An arginine on the target's first helix stands at the edge of a shallow, mostly nonpolar patch of alanine, leucine and methionine, offering a binder both a charged tip and a long aliphatic stem. The target is the peroxide stress response regulator, a Fur family transcriptional regulator from Eubacteriales.

Target sequence: MKYSRQRAAILSFLQSRRDHPTAETVYTSVKEAFPNISLGTVYRNLNQLAEAGMIAKHSFGVLNIDHFDFNTSPHYHFVCTCCNAVIDLPMEPIDFAAIDAKASEGFDGLIEEHRLYFCGICKSCLDKTSRQASYGYVENGQAVPDCNCFPE

The starting design is a 63-residue minibinder: QSPGEERAAFYARHLDHAREIYRKNGPRMSERSKRMAMKIYREFMADYKEEKRKAALAAATGQ

The predicted pose of the binder on its target:
């Protein structure tokens, strides 16, 4: 089946990486083996794999750009607000259920998940320039970092 | 390894991955997610079986 071969190529690409590629990055790679594949088809396959639980889909920042990760185990991410790199944090996972249980204290709804990621300036960007990091605005009750990495 | 052996090993790894995901997350998966996971699993299983069939035929005719 041609669709299963396309899906398999997408999984193989994701399995080989740790940089949390976007759909466009996956498309560029898979197009080498499947020249007639469209970006829409790649995105549909990624969403189906995520729905099936075989990969993770993460949306970061105010642009809500989807990043995909073969590692579906709970772990934390760092987003560089200057270069937009998505990096696995080398911290031990905390108990996700404990966070949800704490949030449920005094709350009558059912909490099914939470999203937690960290924002800041990666080492590469820190090494390039001196700068001041600040939050630019609030989104969904959360502060969103505002980076001024570009030289004046 | 031959290209057929590489393809079969690839599908076997992803079938194992799908089984592990179901083991870990199955009780919490929606029915829609389970149907999608099963659809993908069946597609990979069909391709795996085809690669094994080709390998068995090649071994039988290569003797």
């Amino acid at each position: 089946m041609k669709y299963s071969r396309q899906r398999a190529a997408i999984l193989s690409f994701l399995q080989s990486r740790r940089d949390h590629p976007t759909a466009e990055t996956v498309y560029t790679s898979v197009k080498e083996a499947f020249p007639n594949i469209s970006l829409g088809t790649v995105y549909r396959n990624l969403n189906q794999l995520a729905e099936a639980g075989m990969i993770a889909k993460h949306s970061f920042g105010v642009l809500n750009i989807d990043h995909f990760d073969f590692n579906t185990s709970p772990h934390y991410h760092f987003v560089c607000t200057c270069c937009n790199a998505v990096i696995d944090l080398p911290m031990e996972p905390i108990d996700f259920a404990a966070i949800d249980a704490k949030a449920s204290e005094g709350f009558d709804g059912l909490i099914e998940e939470h999203r937690l990621y960290f924002c800041g300036i990666c080492k590469s960007c820190l090494d390039k320039t001196s700068r001041q990091a600040s939050y630019g605005y609030v989104e969904n009750g959360q502060a969103v970092p505002d980076c001024n990495c570009f030289p004046e | 390894q031959s290209p057929g052996e590489e393809r079969a090993a690839f599908y076997a790894r992803h079938l194992d991955h799908a089984r592990e995901i179901y083991r870990k997350n199955g009780p919490r998966m929606s029915e829609r997610s389970k149907r999608m996971a099963m659809k993908i699993y069946r597609e990979f299983m069909a391709d795996y079986k085809e690669e094994k069939r080709k390998a068995a035929l090649a071994a039988a005719t290569g003797q």

Its first helix runs past target A8, L11, S12 and F70, while its second reaches from target E51 and A52 to that arginine, target R7, and on to S4. Nothing here is measured in a lab: both the structures and the effects of mutations are computed predictions. Every mutation is in the binder and is made on the best design so far.

The first design carries H14F, in the first helix, where histidine rests against target L11 and F70. The modelled interface improves, and the mutation is kept. Phenylalanine lies against target L11 and M54, and a fully nonpolar ring probably suits those neighbors better than a polar one.

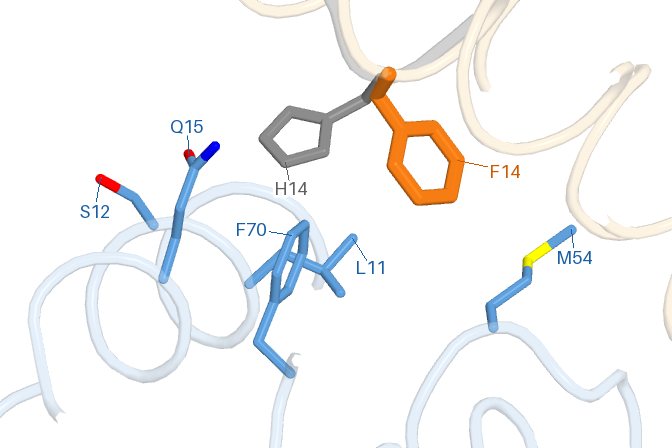
H14F beside target L11, S12, Q15, M54 and F70, with the old side chain in gray, the new one in orange and target residues in blue. Each close-up shows one of several predicted models, with close polar atoms joined by dashes; only those that persist from model to model count as bonds in the text.

I21K and M36F come together. I21, in the first helix, only grazes target G53, M54 and T72, while M36, in the second, nestles against target Q48, E51 and A52. Predicted affinity falls sharply, and neither mutation is retained. The binder can no longer be placed reliably, so there are no new contacts to read. The added charge, the rigid ring or both could be responsible.

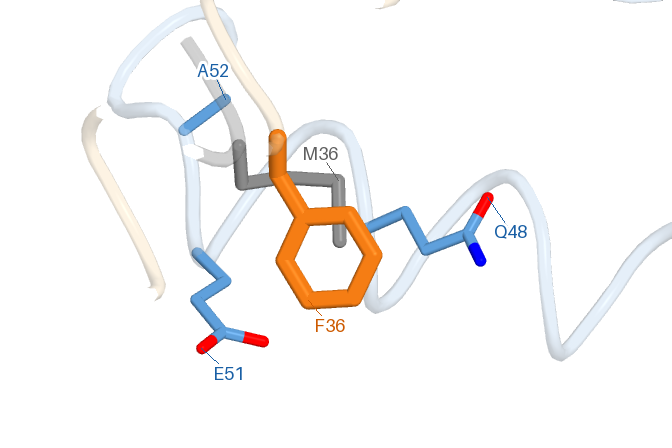
M36F with target Q48, E51 and A52.

D47A removes a second-helix aspartate that hydrogen bonds to target S4. The calculation favors it, and it is carried forward. Alanine hardly reaches that serine and nothing new forms elsewhere, so the contacts do not explain the gain. Alanine's greater tendency to form a helix may contribute.

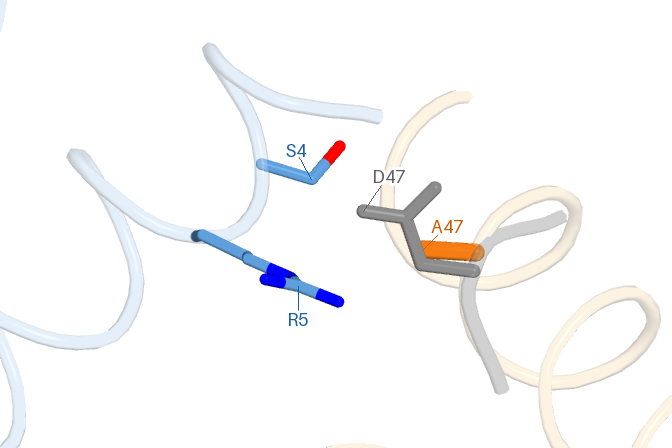
D47A with target S4 and R5.

A37E puts glutamate in place of a second-helix alanine that sits against target A52. The modelled interface deteriorates severely, and alanine stays. No dependable binding arrangement emerges. A likely cause is that the carboxylate would have to shed water against a nonpolar surface with no positive partner.

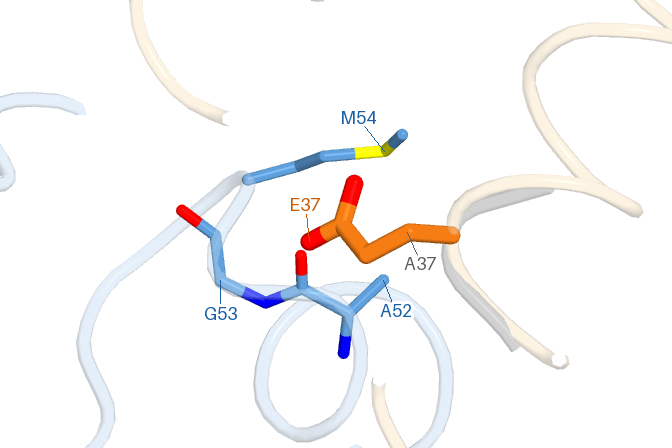
A37E, overlaid on the earlier design's pose, with target A52, G53 and M54.

One turn earlier, S33L replaces a serine that hydrogen bonds to the backbone of target E51. Predicted affinity is much lower, so the mutation is dropped. The binder's position becomes uncertain. Leucine's side chain cannot make that bond and is probably too bulky for so close an approach to the target's main chain.

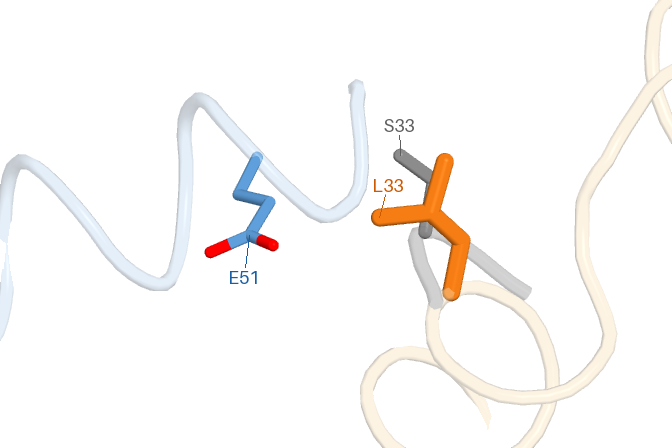
S33L with target E51.

F44D exchanges a second-helix ring lying across target R7, A8 and L11 for a short acid. This design is disfavored by the calculation, and F44 remains. The aspartate forms a salt bridge with target R7, and binder Y11 and F14 pick up contacts along the target's first helix, but binder F14 and I40 both leave target M54. The ion pair apparently cannot repay the lost nonpolar packing.

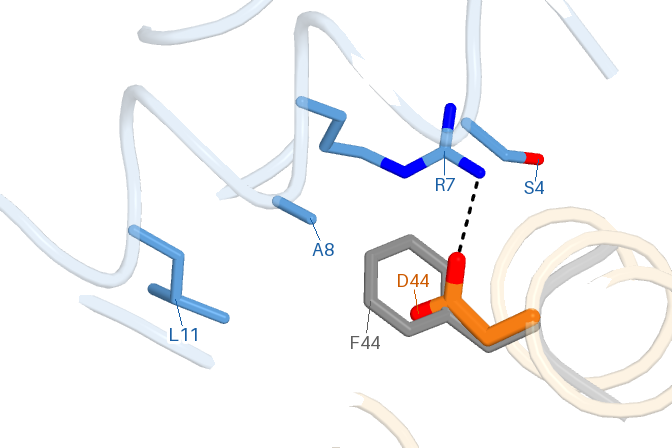
F44D with target S4, R7, A8 and L11.

M36Y changes only the methionine that meets target Q48, E51 and A52. Predicted affinity falls steeply, and methionine is retained. Tyrosine touches the same residues, while binder F10 gains target L11 and binder S33 gains a hydrogen bond to target E51, so the contacts leave the loss unexplained. Perhaps a flexible chain follows this surface in a way that a flat ring cannot.

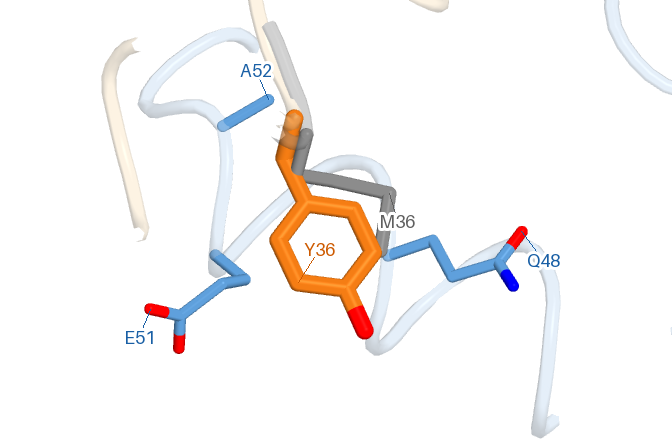
M36Y with target Q48, E51 and A52.

S33H places histidine where serine bonds to the backbone of target E51. The modelled interface deteriorates, and serine stays. Histidine leans on the glutamate but does not reproduce the backbone bond. Taken with S33L, this suggests that the position needs a small hydrogen bond donor, and that polarity alone is not enough.

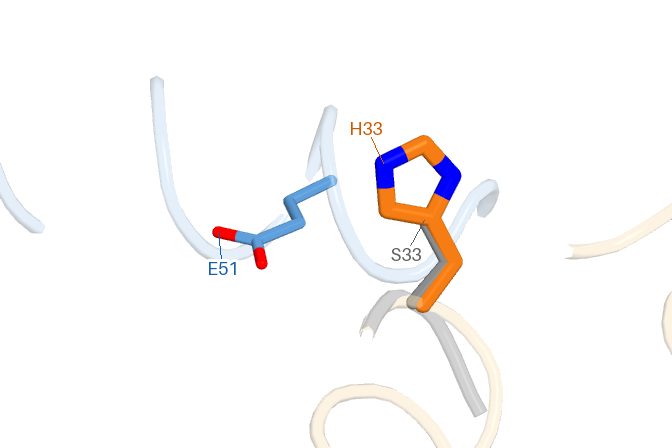
S33H with target E51.

The next design combines I21V and A37L. The isoleucine skims target G53, M54 and T72, and the alanine contacts target A52. Predicted affinity rises, and both mutations join H14F and D47A in the best design so far. Valine settles against target G53, and leucine spans target A52 and M54. Elsewhere, binder Y11 and F14 reach target A8 and binder R13 hydrogen bonds to target Q15, while F14 leaves target M54 and binder I40 leaves target Q48. Leucine plausibly covers nonpolar surface that alanine leaves open and glutamate suits poorly, but this design cannot divide the credit between its mutations.

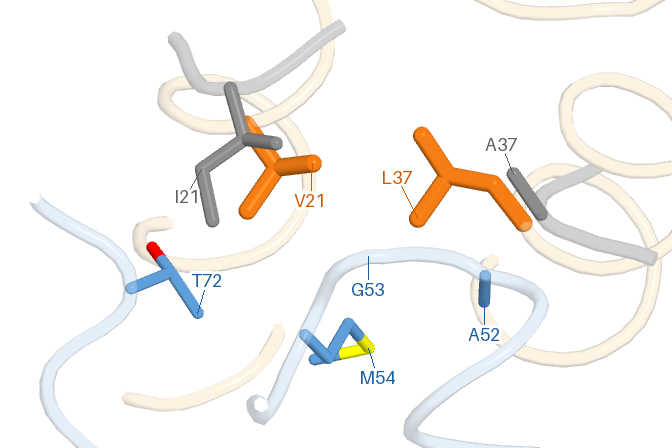
I21V and A37L with target A52, G53, M54 and T72.

F14H restores the starting histidine where phenylalanine now contacts target A8, L11, S12 and F70. Predicted affinity is about the same, and F14 is kept. Histidine lies against target A8 and L11 and hydrogen bonds to target S12, which binder F10 no longer touches. That bond may offset the lost packing. Since phenylalanine is favored in the starting design, its advantage seems to depend on the surrounding residues.

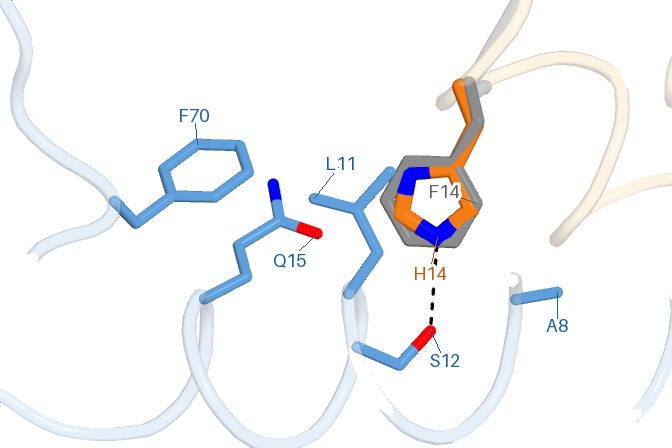
F14H with target A8, L11, S12, Q15 and F70.

V21T swaps a methyl for a hydroxyl on the valine next to target G53. The calculation shows no clear preference, and valine stays. Threonine makes the same contact, which suggests that a similar branched shape is sufficient here, even with some polarity.

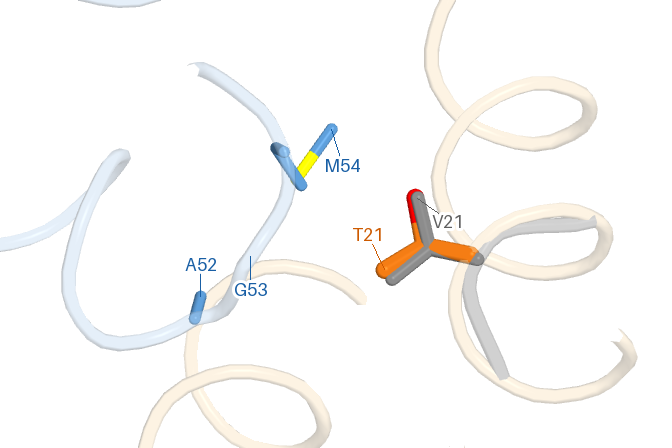
V21T with target A52, G53 and M54.

F10V shrinks a first-helix side chain that covers target A8 and S12. The modelled interface improves, making this the best design so far. Valine only brushes those residues, while binder R7 now rests against target R5, despite their like charges. These contacts offer no clear explanation, though removing the ring may let this end of the helix sit more comfortably.

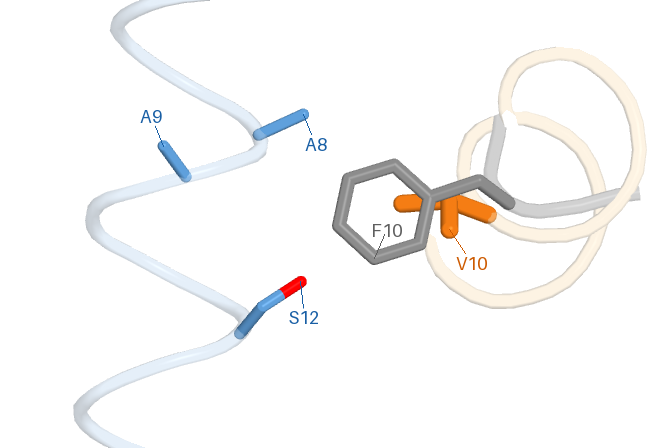
F10V with target A8, A9 and S12.

Y11F takes the hydroxyl off the neighboring tyrosine, which lies against target S4 and A8. Predicted affinity holds roughly level, and the mutation is not adopted. Phenylalanine keeps those contacts and adds target R5, so the ring seems to do the work with little help from the hydroxyl.

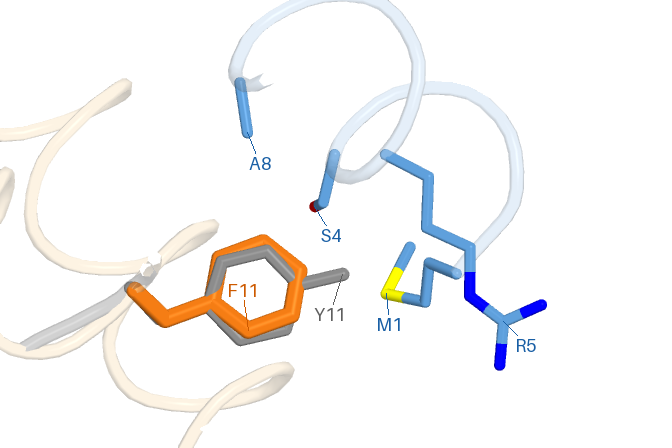
Y11F with target M1, S4, R5 and A8.

R19E and V21I are paired in the first helix. R19 has no lasting contact with the target, and V21 adjoins target G53. The modelled interface is essentially unchanged, and neither is carried forward. Glutamate also stays clear of the target, and isoleucine meets the same glycine. Unless the effects cancel, valine and isoleucine are interchangeable here, which hints that A37L is the more useful half of the earlier pair.

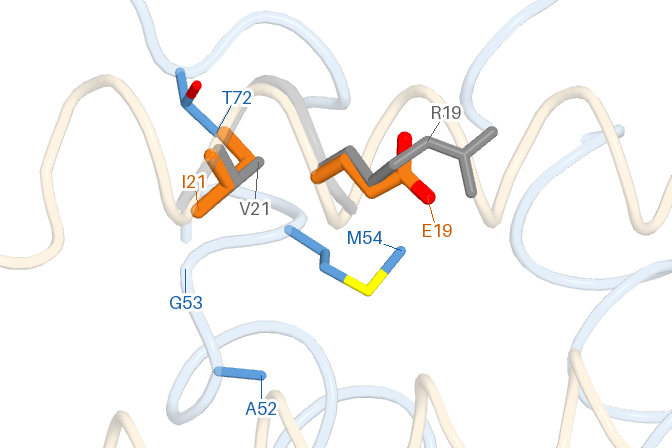
V21I and R19E with target A52, G53, M54 and T72.

F44R substitutes arginine for the ring that covers target R7, A8 and L11. It is strongly disfavored by the calculation, and F44 stays. The prediction settles on no trustworthy placement for the binder. As with aspartate, a charge probably suits this nonpolar spot badly, and repulsion from target R7 could explain why arginine costs more.

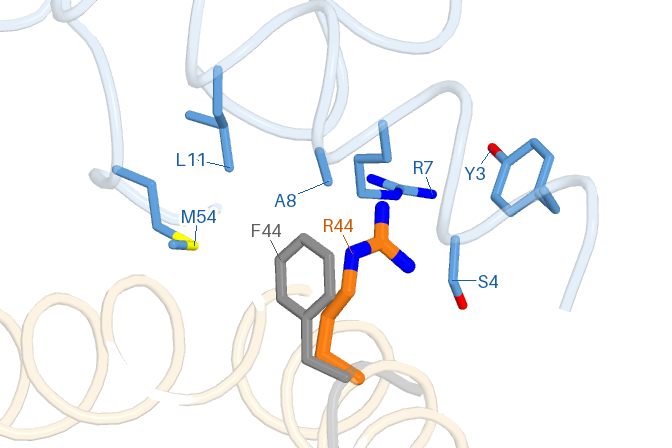
F44R, overlaid on the earlier design's pose, with target Y3, S4, R7, A8, L11 and M54.

E50L alters a glutamate far along the second helix that touches target M1. Predicted affinity hardly moves, and glutamate remains. Leucine touches the same methionine. The end of the target chain is probably too exposed and mobile to reward a more hydrophobic partner.

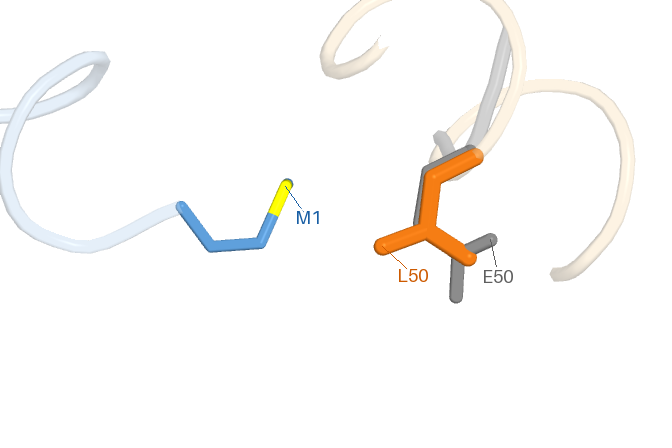
E50L with target M1.

F14T and M36W change both helices at once. F14 contacts target A8, L11, S12 and F70, and M36 contacts target Q48, E51 and A52. Predicted affinity is lower, and both are set aside. Threonine makes only glancing contact with target L11 and M54, while tryptophan keeps the methionine's partners. Binder R13 loses its hydrogen bond to target Q15, and binder S33 gains one to target E51. Reduced packing at position 14 and another ring at position 36 are both plausible causes, and they cannot be separated here.

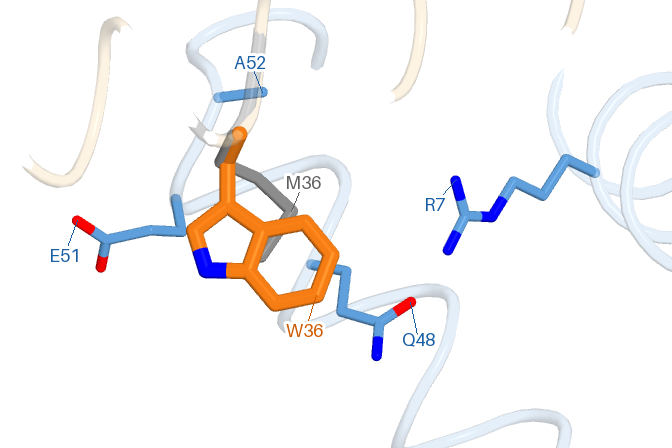
M36W with target R7, Q48, E51 and A52.

The best design overall carries F10V, H14F, I21V, A37L and D47A. Its interface is modelled with confidence, and its predicted affinity is far higher than that of the start.

Final sequence: QSPGEERAAVYARFLDHAREVYRKNGPRMSERSKRMLMKIYREFMAAYKEEKRKAALAAATGQ

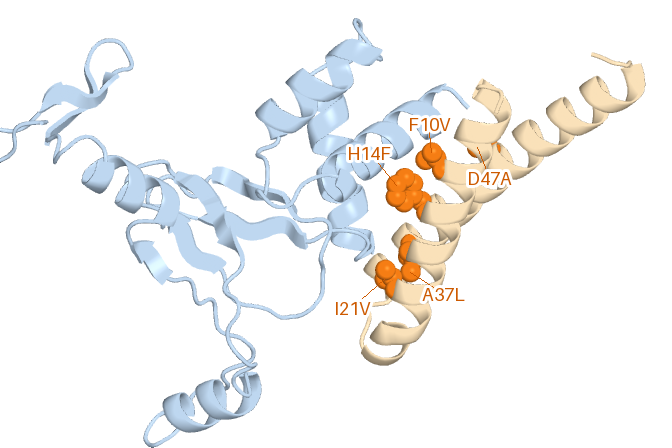
The whole final complex, with the target in pale blue, the binder in pale orange and side chains that differ from the start as orange spheres.

Against this target, the predictions favor a binder whose second helix lays a nonpolar stripe from target A8 and L11 across to A52 and M54. They favor phenylalanine at position 44 beside target R7, flexible methionine at 36, and a small serine at 33 to bond with the backbone of target E51. Leucine at 37, favored together with valine at 21, extends the stripe. Binder I40 lies within it, and it is flanked by salt bridges from binder E43 to target R7 and binder R32 to target E51, while binder H17 bonds to the backbone of target M54. Those positions are never varied, so their importance is inferred from the modelled structure alone.

The first helix and the edges appear more forgiving. Position 14 accepts phenylalanine or, in the later setting, histidine, and position 21 accepts valine, threonine or isoleucine. The smaller valine at 10 and alanine at 47 are favored, while the mutations tried at 11, 19 and 50 make little difference. The predictions argue against a charge of either sign at 44, an acid at 37, a bulky replacement for serine at 33, and an aromatic ring at 36, most clearly tyrosine.